The binder covers a surface made of two loops and a neighbouring patch of strands on 8-oxo-dGTP diphosphatase from a Lachnospiraceae bacterium. It is an 83-residue minibinder whose third and fourth helices lie against the loops, while its C-terminal tail reaches toward the strands.

Target sequence: MRRTSLCYIIKEDKVLLLYRNKKENDANESKWIGVGGKLEEGETPEECMKREVFEETGLTVTEYHFHGVIRFVSEMWDDEEMNLYSVTGYSGEINPSCDEGHLEWIDTCRVFDLPMWEGDKYFLKPLLEGKPEINMVLRYEGIGKDEHLAEVTDE

Starting binder: MSEFERLLEGVDGDTAAEIRALYEEAQANAGDKEVMRAYLVRIVYILEPLRKGDPAAARLHHFMLRMVFEVSGEPYNDRPRFQ

This is the structural model for those sequences.
């Protein structure tokens, strides 16, 4: 079981997203994602979210909301439990030397025009609409190039 | 003993026999990577429902998955898809 935290940092009508660019892969495989990562040994989801925000952006989280848990199941990877947050308050300035990729503020009305994981839209949309509780299972089928989102189930 | 054979020893006998037959077909078709991949994928699907309850099946599943990527030339990434 893999445990992760993911957050969307929101300011007014914009959300901060990270463009993941794999050095050996072409840009067509790259996706825009929220800020987050794996829990470390003994770390809570909240501690993970704050640490990953600082590491990836340089920002210190001061106001946030826990929405719930998104579970990922697939035929390739171990199950994942992702703790979903929104961040509405922070201090500091974005550090352009973060090595995870390219950060950009995206208008919330344009975010779904970007290349992102199909499954991410299912929890990002209600999050941006202000839904306080978001719990779901995203089930993927297929191996490698054949992988696709097969089912989304609200919990 | 090959790593495949070693990992297969921990799997239930009837299931192991099916997997061995598919693995032999995969090796017999090594000259056609898409055909070889298809046989390896069938092995992955046999192991998938077993892997949560059987550590031997989980280890062989992981090994077979890596072989699928190796044969196809797809990059194997042990990181989550969207992290």
């Amino acid at each position: 079981m893999r445990r992760t935290s993911l957050c969307y940092i929101i300011k007014e009508d914009k959300v901060l997203l990270l463009y993941r660019n794999k050095k050996e892969n072409d840009a067509n495989e790259s996706k825009w994602i929220g800020v987050g990562g794996k829990l470390e040994e003994g770390e809570t989801p909240e501690e993970c979210m704050k640490r990953e925000v600082f590491e990836e952006t340089g920002l210190t989280v001061t106001e946030y909301h826990f929405h719930g848990v998104i579970r990922f199941v697939s035929e390739m990877w171990d199950d994942e439990e992702m703790n979903l947050y929104s961040v509405t308050g922070y201090s500091g300035e974005i550090n352009p030397s973060c090595d995870e990729g390219h950060l950009e503020w995206i208008d919330t009305c344009r975010v779904f025009d970007l290349p992102m994981w199909e499954g991410d839209k299912y929890f990002l949309k209600p999050l941006l609409e202000g839904k306080p509780e978001i719990n779901m299972v995203l089930r993927y089928e297929g191996i490698g190039k054949d992988e696709h989102l097969a089912e989304v189930t609200d919990e | 003993m090959s790593e495949f054979e070693r990992l297969l020893e921990g799997v239930d006998g009837d299931t192991a026999a099916e997997i061995r037959a598919l693995y032999e077909e995969a090796q017999a078709n090594a000259g056609d990577k898409e055909v070889m991949r298809a046989y390896l994928v069938r092995i992955v699907y046999i192991l998938e429902p077993l892997r949560k309850g059987d550590p031997a099946a989980a280890r062989l599943h992981h090994f077979m998955l890596r072989m699928v990527f190796e044969v196809s030339g797809e990059p194997y990434n042990d990181r989550p898809r969207f992290q």

One target loop presents E75, M76 and W77, and the other presents I143, G144 and K145. All structures and mutation effects here come from computational prediction, not measurement. Each variant is made from, and compared with, the best design so far, called the template.

What does Y45K do in the binder's third helix?

Prediction: The modelled interaction gets stronger. Tyrosine hydrogen-bonds to target E75 and rests against both E75 and I143, whereas lysine only grazes them, so the contacts do not explain the gain. Y45K enters the template.

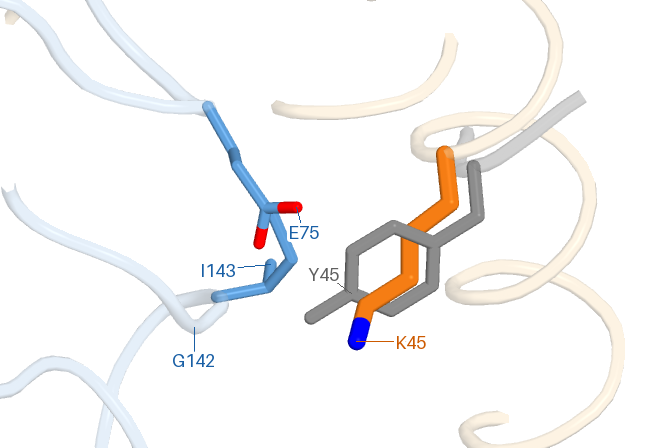
Y45K near target E75, G142 and I143, with the old side chain gray, the new one orange and target residues blue. Here and below, any dashes link polar atoms that lie close in one sampled model; the text counts only contacts that most of the models share.

How does L65I, in the fourth helix, fare?

Prediction: It is predicted to be helpful and is kept. In this template leucine lies against target M76 and W77, while isoleucine also reaches I143. Branching nearer the backbone may fit the hydrophobic space between the two target loops better.

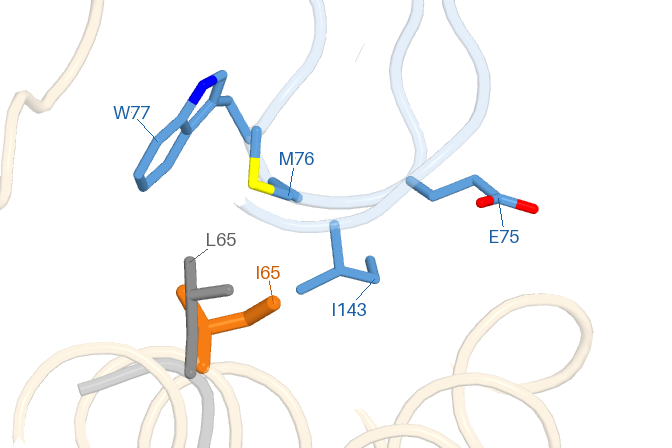
L65I beside target M76, W77 and I143.

What follows from V44A/N77D/R79N, which alters the third helix and the tail?

Prediction: Predicted affinity rises, and all three mutations carry forward. Alanine largely gives up valine's contact with target I143, and position 77 remains at the fringe of the interface. Binder R79 has a salt bridge to target E80 but sits near the like-charged R2; asparagine instead hydrogen-bonds to E80 and leans on K38. Relief of repulsion may contribute, but no single mutation can be credited.

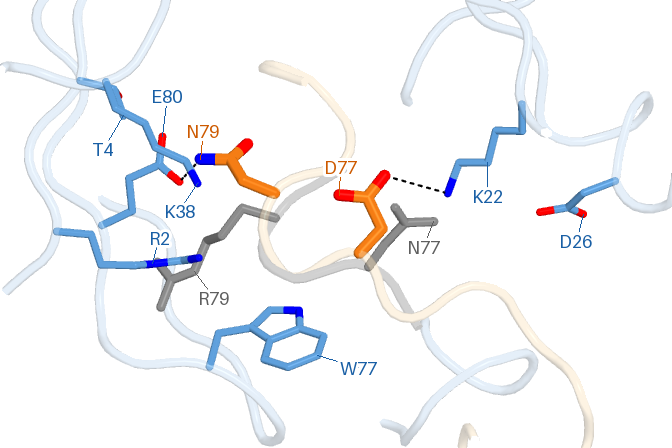
R79N and N77D with target residues including R2, K38, W77 and E80.

What happens with R51H/I65L/D78P, spread over both interface helices and the tail?

Prediction: The modelled interaction gets much weaker, so the template stays. Histidine loses arginine's hydrogen bonds to the backbone of target S74 and W77, leucine loses touch with target I143, and proline gives up a backbone hydrogen bond to target R2. Binder H61 also parts from target M76, and binder N79 loses its bond to E80. The cost of each mutation cannot be separated.

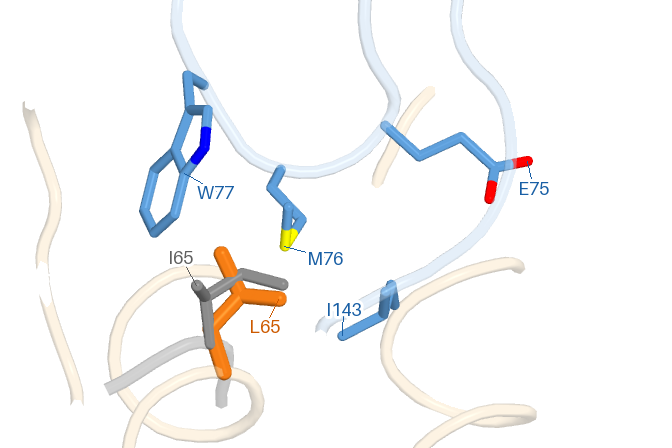
I65L beside target M76, W77 and I143.

What is the effect of A17R in the second helix?

Prediction: It is predicted to be harmless, but brings no gain and is not kept. Neither side chain makes lasting contact with the target, which probably explains the indifference.

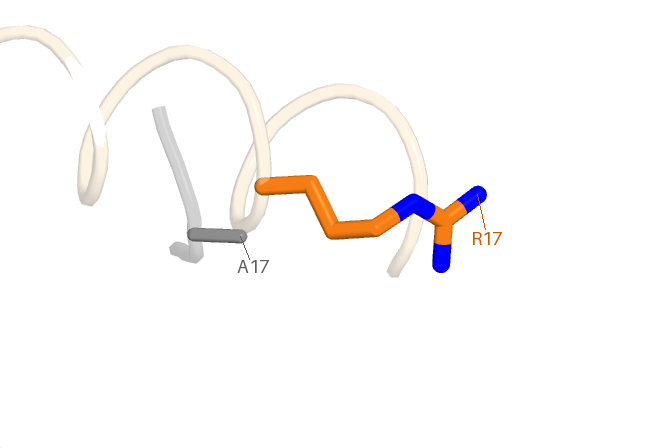
A17R, with no target residue near enough to be drawn.

How does the design respond to R37Y in the third helix?

Prediction: Predicted affinity stays about level, and the template keeps R37. Arginine forms a salt bridge with target D146 and a hydrogen bond to the I143 backbone, but lies against the positive K145. Tyrosine bonds to the K145 backbone instead, while binder D78 gains a salt bridge to target R2. These gains and losses may cancel.

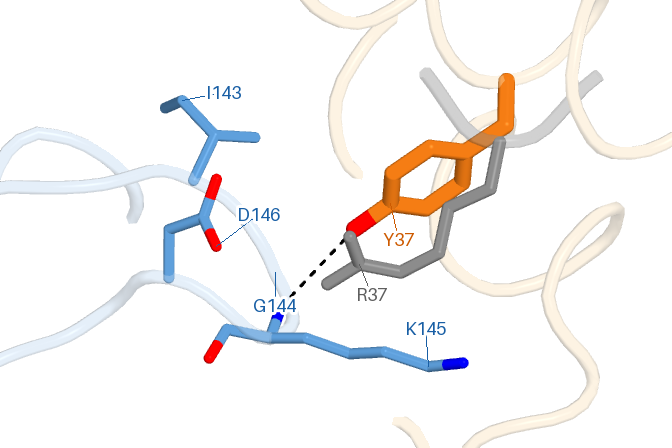
R37Y alongside target I143, G144, K145 and D146.

What does H61F do in the fourth helix?

Prediction: It is predicted to be harmful and is dropped. Both rings rest on target M76, but only histidine can hydrogen-bond to the E75 backbone. Losing that bond is the likely cost.

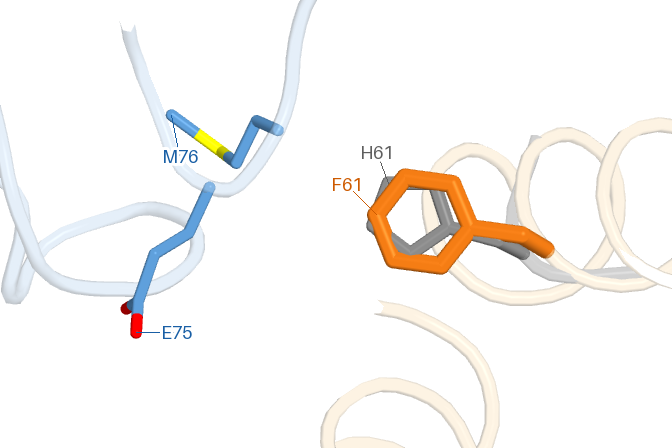
H61F next to target E75 and M76.

What comes of Q83N at the binder's C-terminus?

Prediction: The modelled interaction strengthens, and Q83N joins the template. Glutamine only brushes target R20 and E100. Asparagine, one methylene shorter, hydrogen-bonds to target K38 and, through its own backbone, to R20. Binder F82 also gains contact with K38, suggesting a better-seated tail.

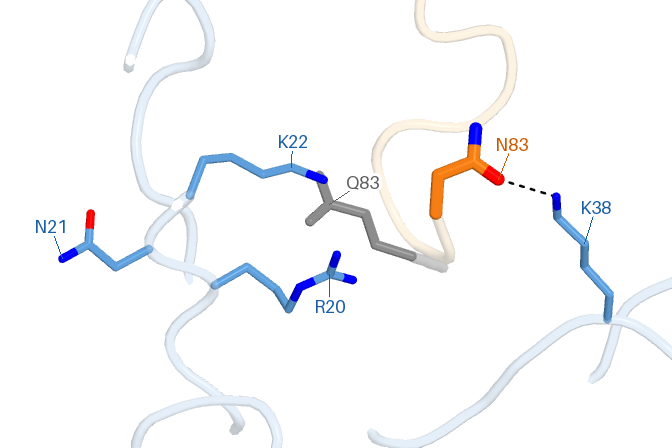
Q83N among target R20, N21, K22 and K38.

How does K45Y, restoring the starting residue, fare in this template?

Prediction: Predicted affinity hardly moves, and K45 stays. Lysine by now forms a salt bridge with target E75, which tyrosine trades for a hydrogen bond and contact with E75 and I143. Lysine's earlier advantage apparently depends on the rest of the sequence.

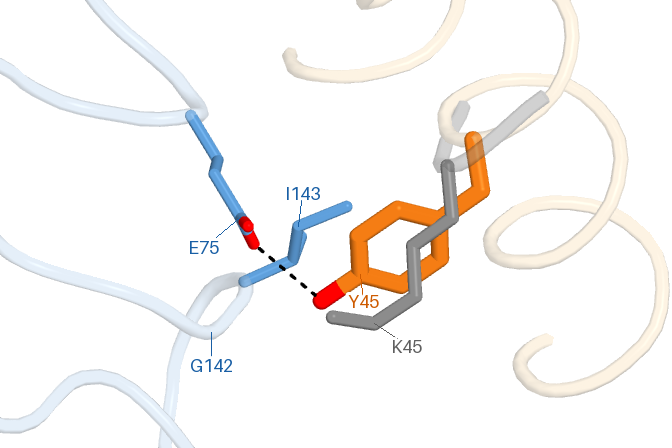
K45Y near target E75, G142 and I143.

What happens when the last residue changes by N83W?

Prediction: Predicted affinity falls sharply, and N83 is retained. Tryptophan keeps the backbone bond to target R20 and lies against K22, but the hydrogen bond to K38 is gone and the binder sits differently on the target. The bulky ring may not fit where the small amide does.

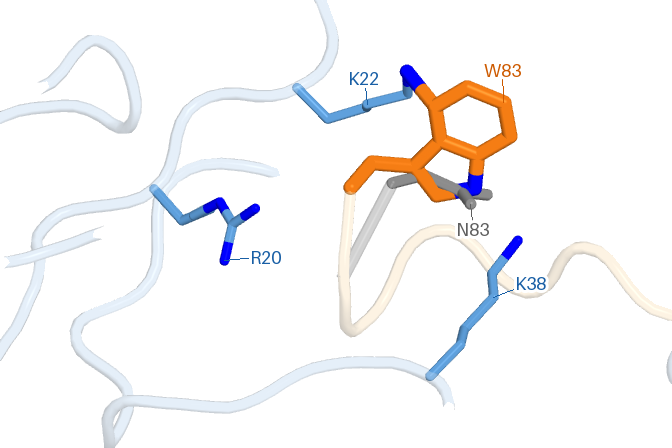
N83W with target R20, K22 and K38.

What is the effect of E48L in the third helix?

Prediction: The modelled interaction is essentially unchanged, and the template keeps E48. Glutamate and leucine both lean on target E75, so this contact seems not to depend on charge.

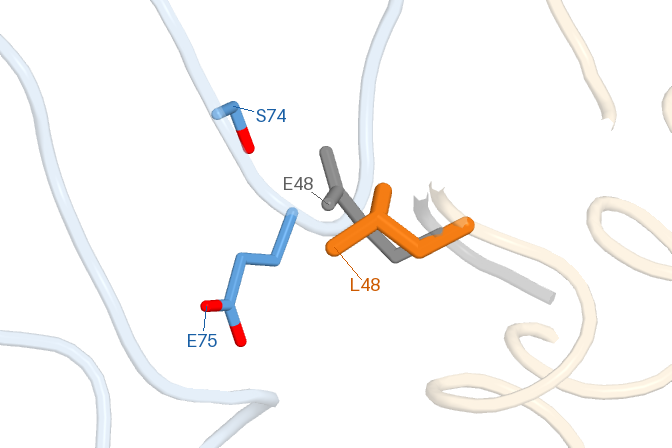
E48L beside target S74 and E75.

What does F82H do in the tail?

Prediction: The modelled interaction gets weaker, and F82 remains. Phenylalanine nestles among target T4, L6, G36, G37, K38 and M82. Histidine shifts toward F72 and E80, hydrogen-bonding to E80 and, through its backbone, to R2. Its neighbours rearrange too, with binder R81 exchanging its salt bridge to target D120 for one to E147. The new polar contacts apparently do not make up for a well-seated nonpolar ring.

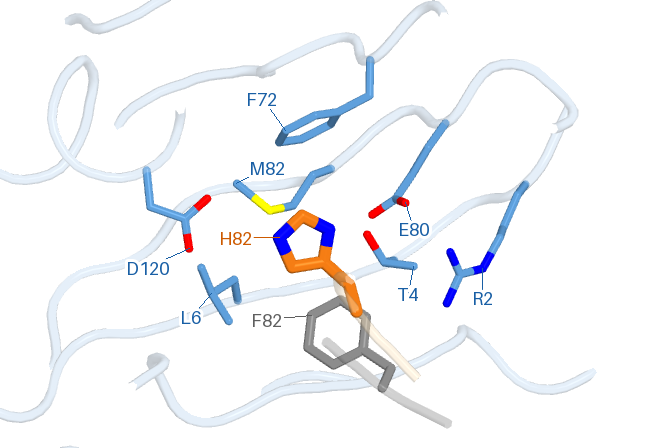
F82H with target residues including T4, L6, F72, E80 and M82.

How does E74Y, in the loop after the fourth helix, turn out?

Prediction: This mutation is predicted to be harmful and is left out. Glutamate touches target G144 and K145 and hydrogen-bonds to the K145 backbone. Tyrosine merely rests on K145, which probably holds that target loop less securely.

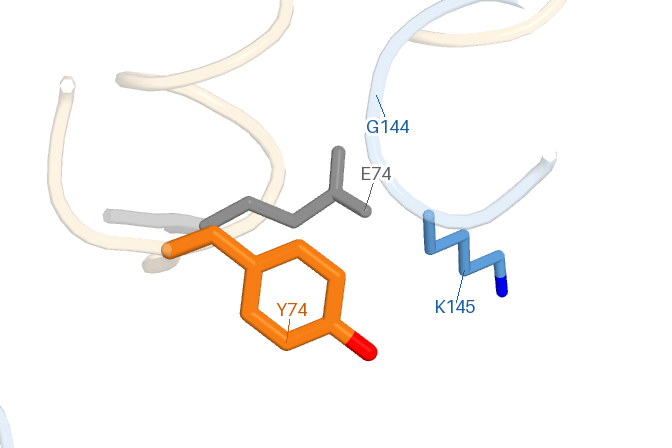
E74Y next to target G144 and K145.

What does R37Y do now that the template carries N83?

Prediction: Predicted affinity is again about the same, so R37 stays. Tyrosine gives up the bonds to target I143 and D146, but lies along K145 and bonds to its backbone. Binder E74 loses its own contacts with G144 and K145, so tyrosine may be standing in for it.

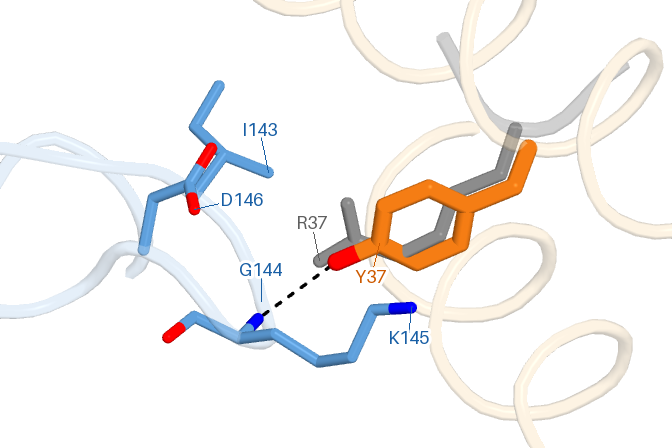
R37Y with target I143, G144, K145 and D146.

What follows from F69A in the fourth helix?

Prediction: It is predicted to be very harmful and is not adopted. Phenylalanine spans both target loops, touching M76, W77 and G144, while alanine makes no stable contact. Removing the ring probably leaves a hollow that a new salt bridge between binder D78 and target R2 cannot offset.

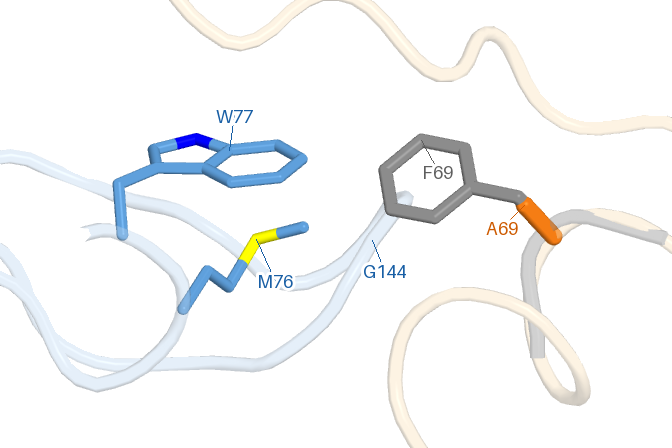
F69A beside target M76, W77 and G144.

How does H61L, in the same helix, fare?

Prediction: Predicted affinity falls steeply, and H61 stays. Leucine loses both the hydrogen bond to the target E75 backbone and the contact with M76. Binder I65 also slips away from target I143, and binder F82 from target M82. Alongside the milder loss with phenylalanine, this suggests that histidine's flat ring and its polar nitrogen both matter.

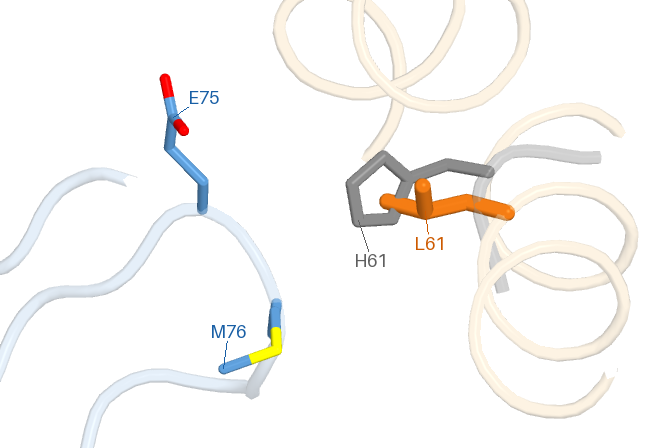
H61L next to target E75 and M76.

The best design overall carries V44A/Y45K/L65I/N77D/R79N/Q83N. Its modelled interaction is much stronger than the starting binder's, and its interface is predicted with confidence.

Final binder: MSEFERLLEGVDGDTAAEIRALYEEAQANAGDKEVMRAYLVRIAKILEPLRKGDPAAARLHHFMIRMVFEVSGEPYDDNPRFN

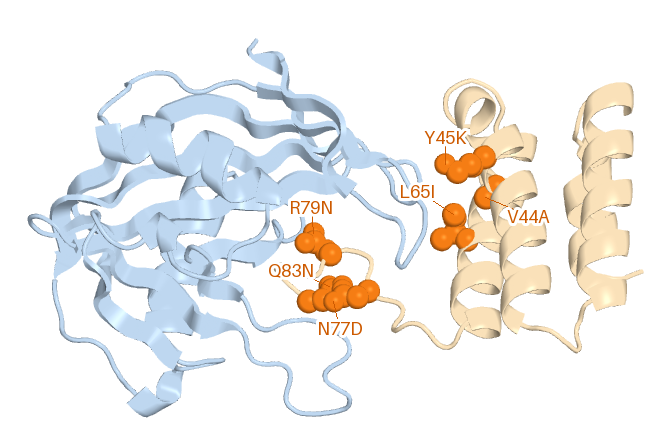
The final complex, with the target pale blue, the binder pale orange and side chains that differ from the start as orange spheres.

Against this target, the predictions favor hydrophobic side chains that bridge the two loops, from M76 and W77 to I143 and G144: a large ring at binder position 69 and isoleucine at 65. Around them, they favor hydrogen bonds to the target backbone from binder H61 and E74, and possibly R51, which is changed only alongside other residues. In the tail, they favor phenylalanine at 82 against the strands, a small amide at 83 near target R20 and K38, and D77 and N79 as a set with A44.

Binder positions 17, 37 and 48 tolerate the replacements tried, and 45 accepts lysine or tyrosine in the final setting. The changes to avoid, by these predictions, are shrinking F69, making H61 nonpolar, making F82 polar, and placing a bulky aromatic at 74 or 83.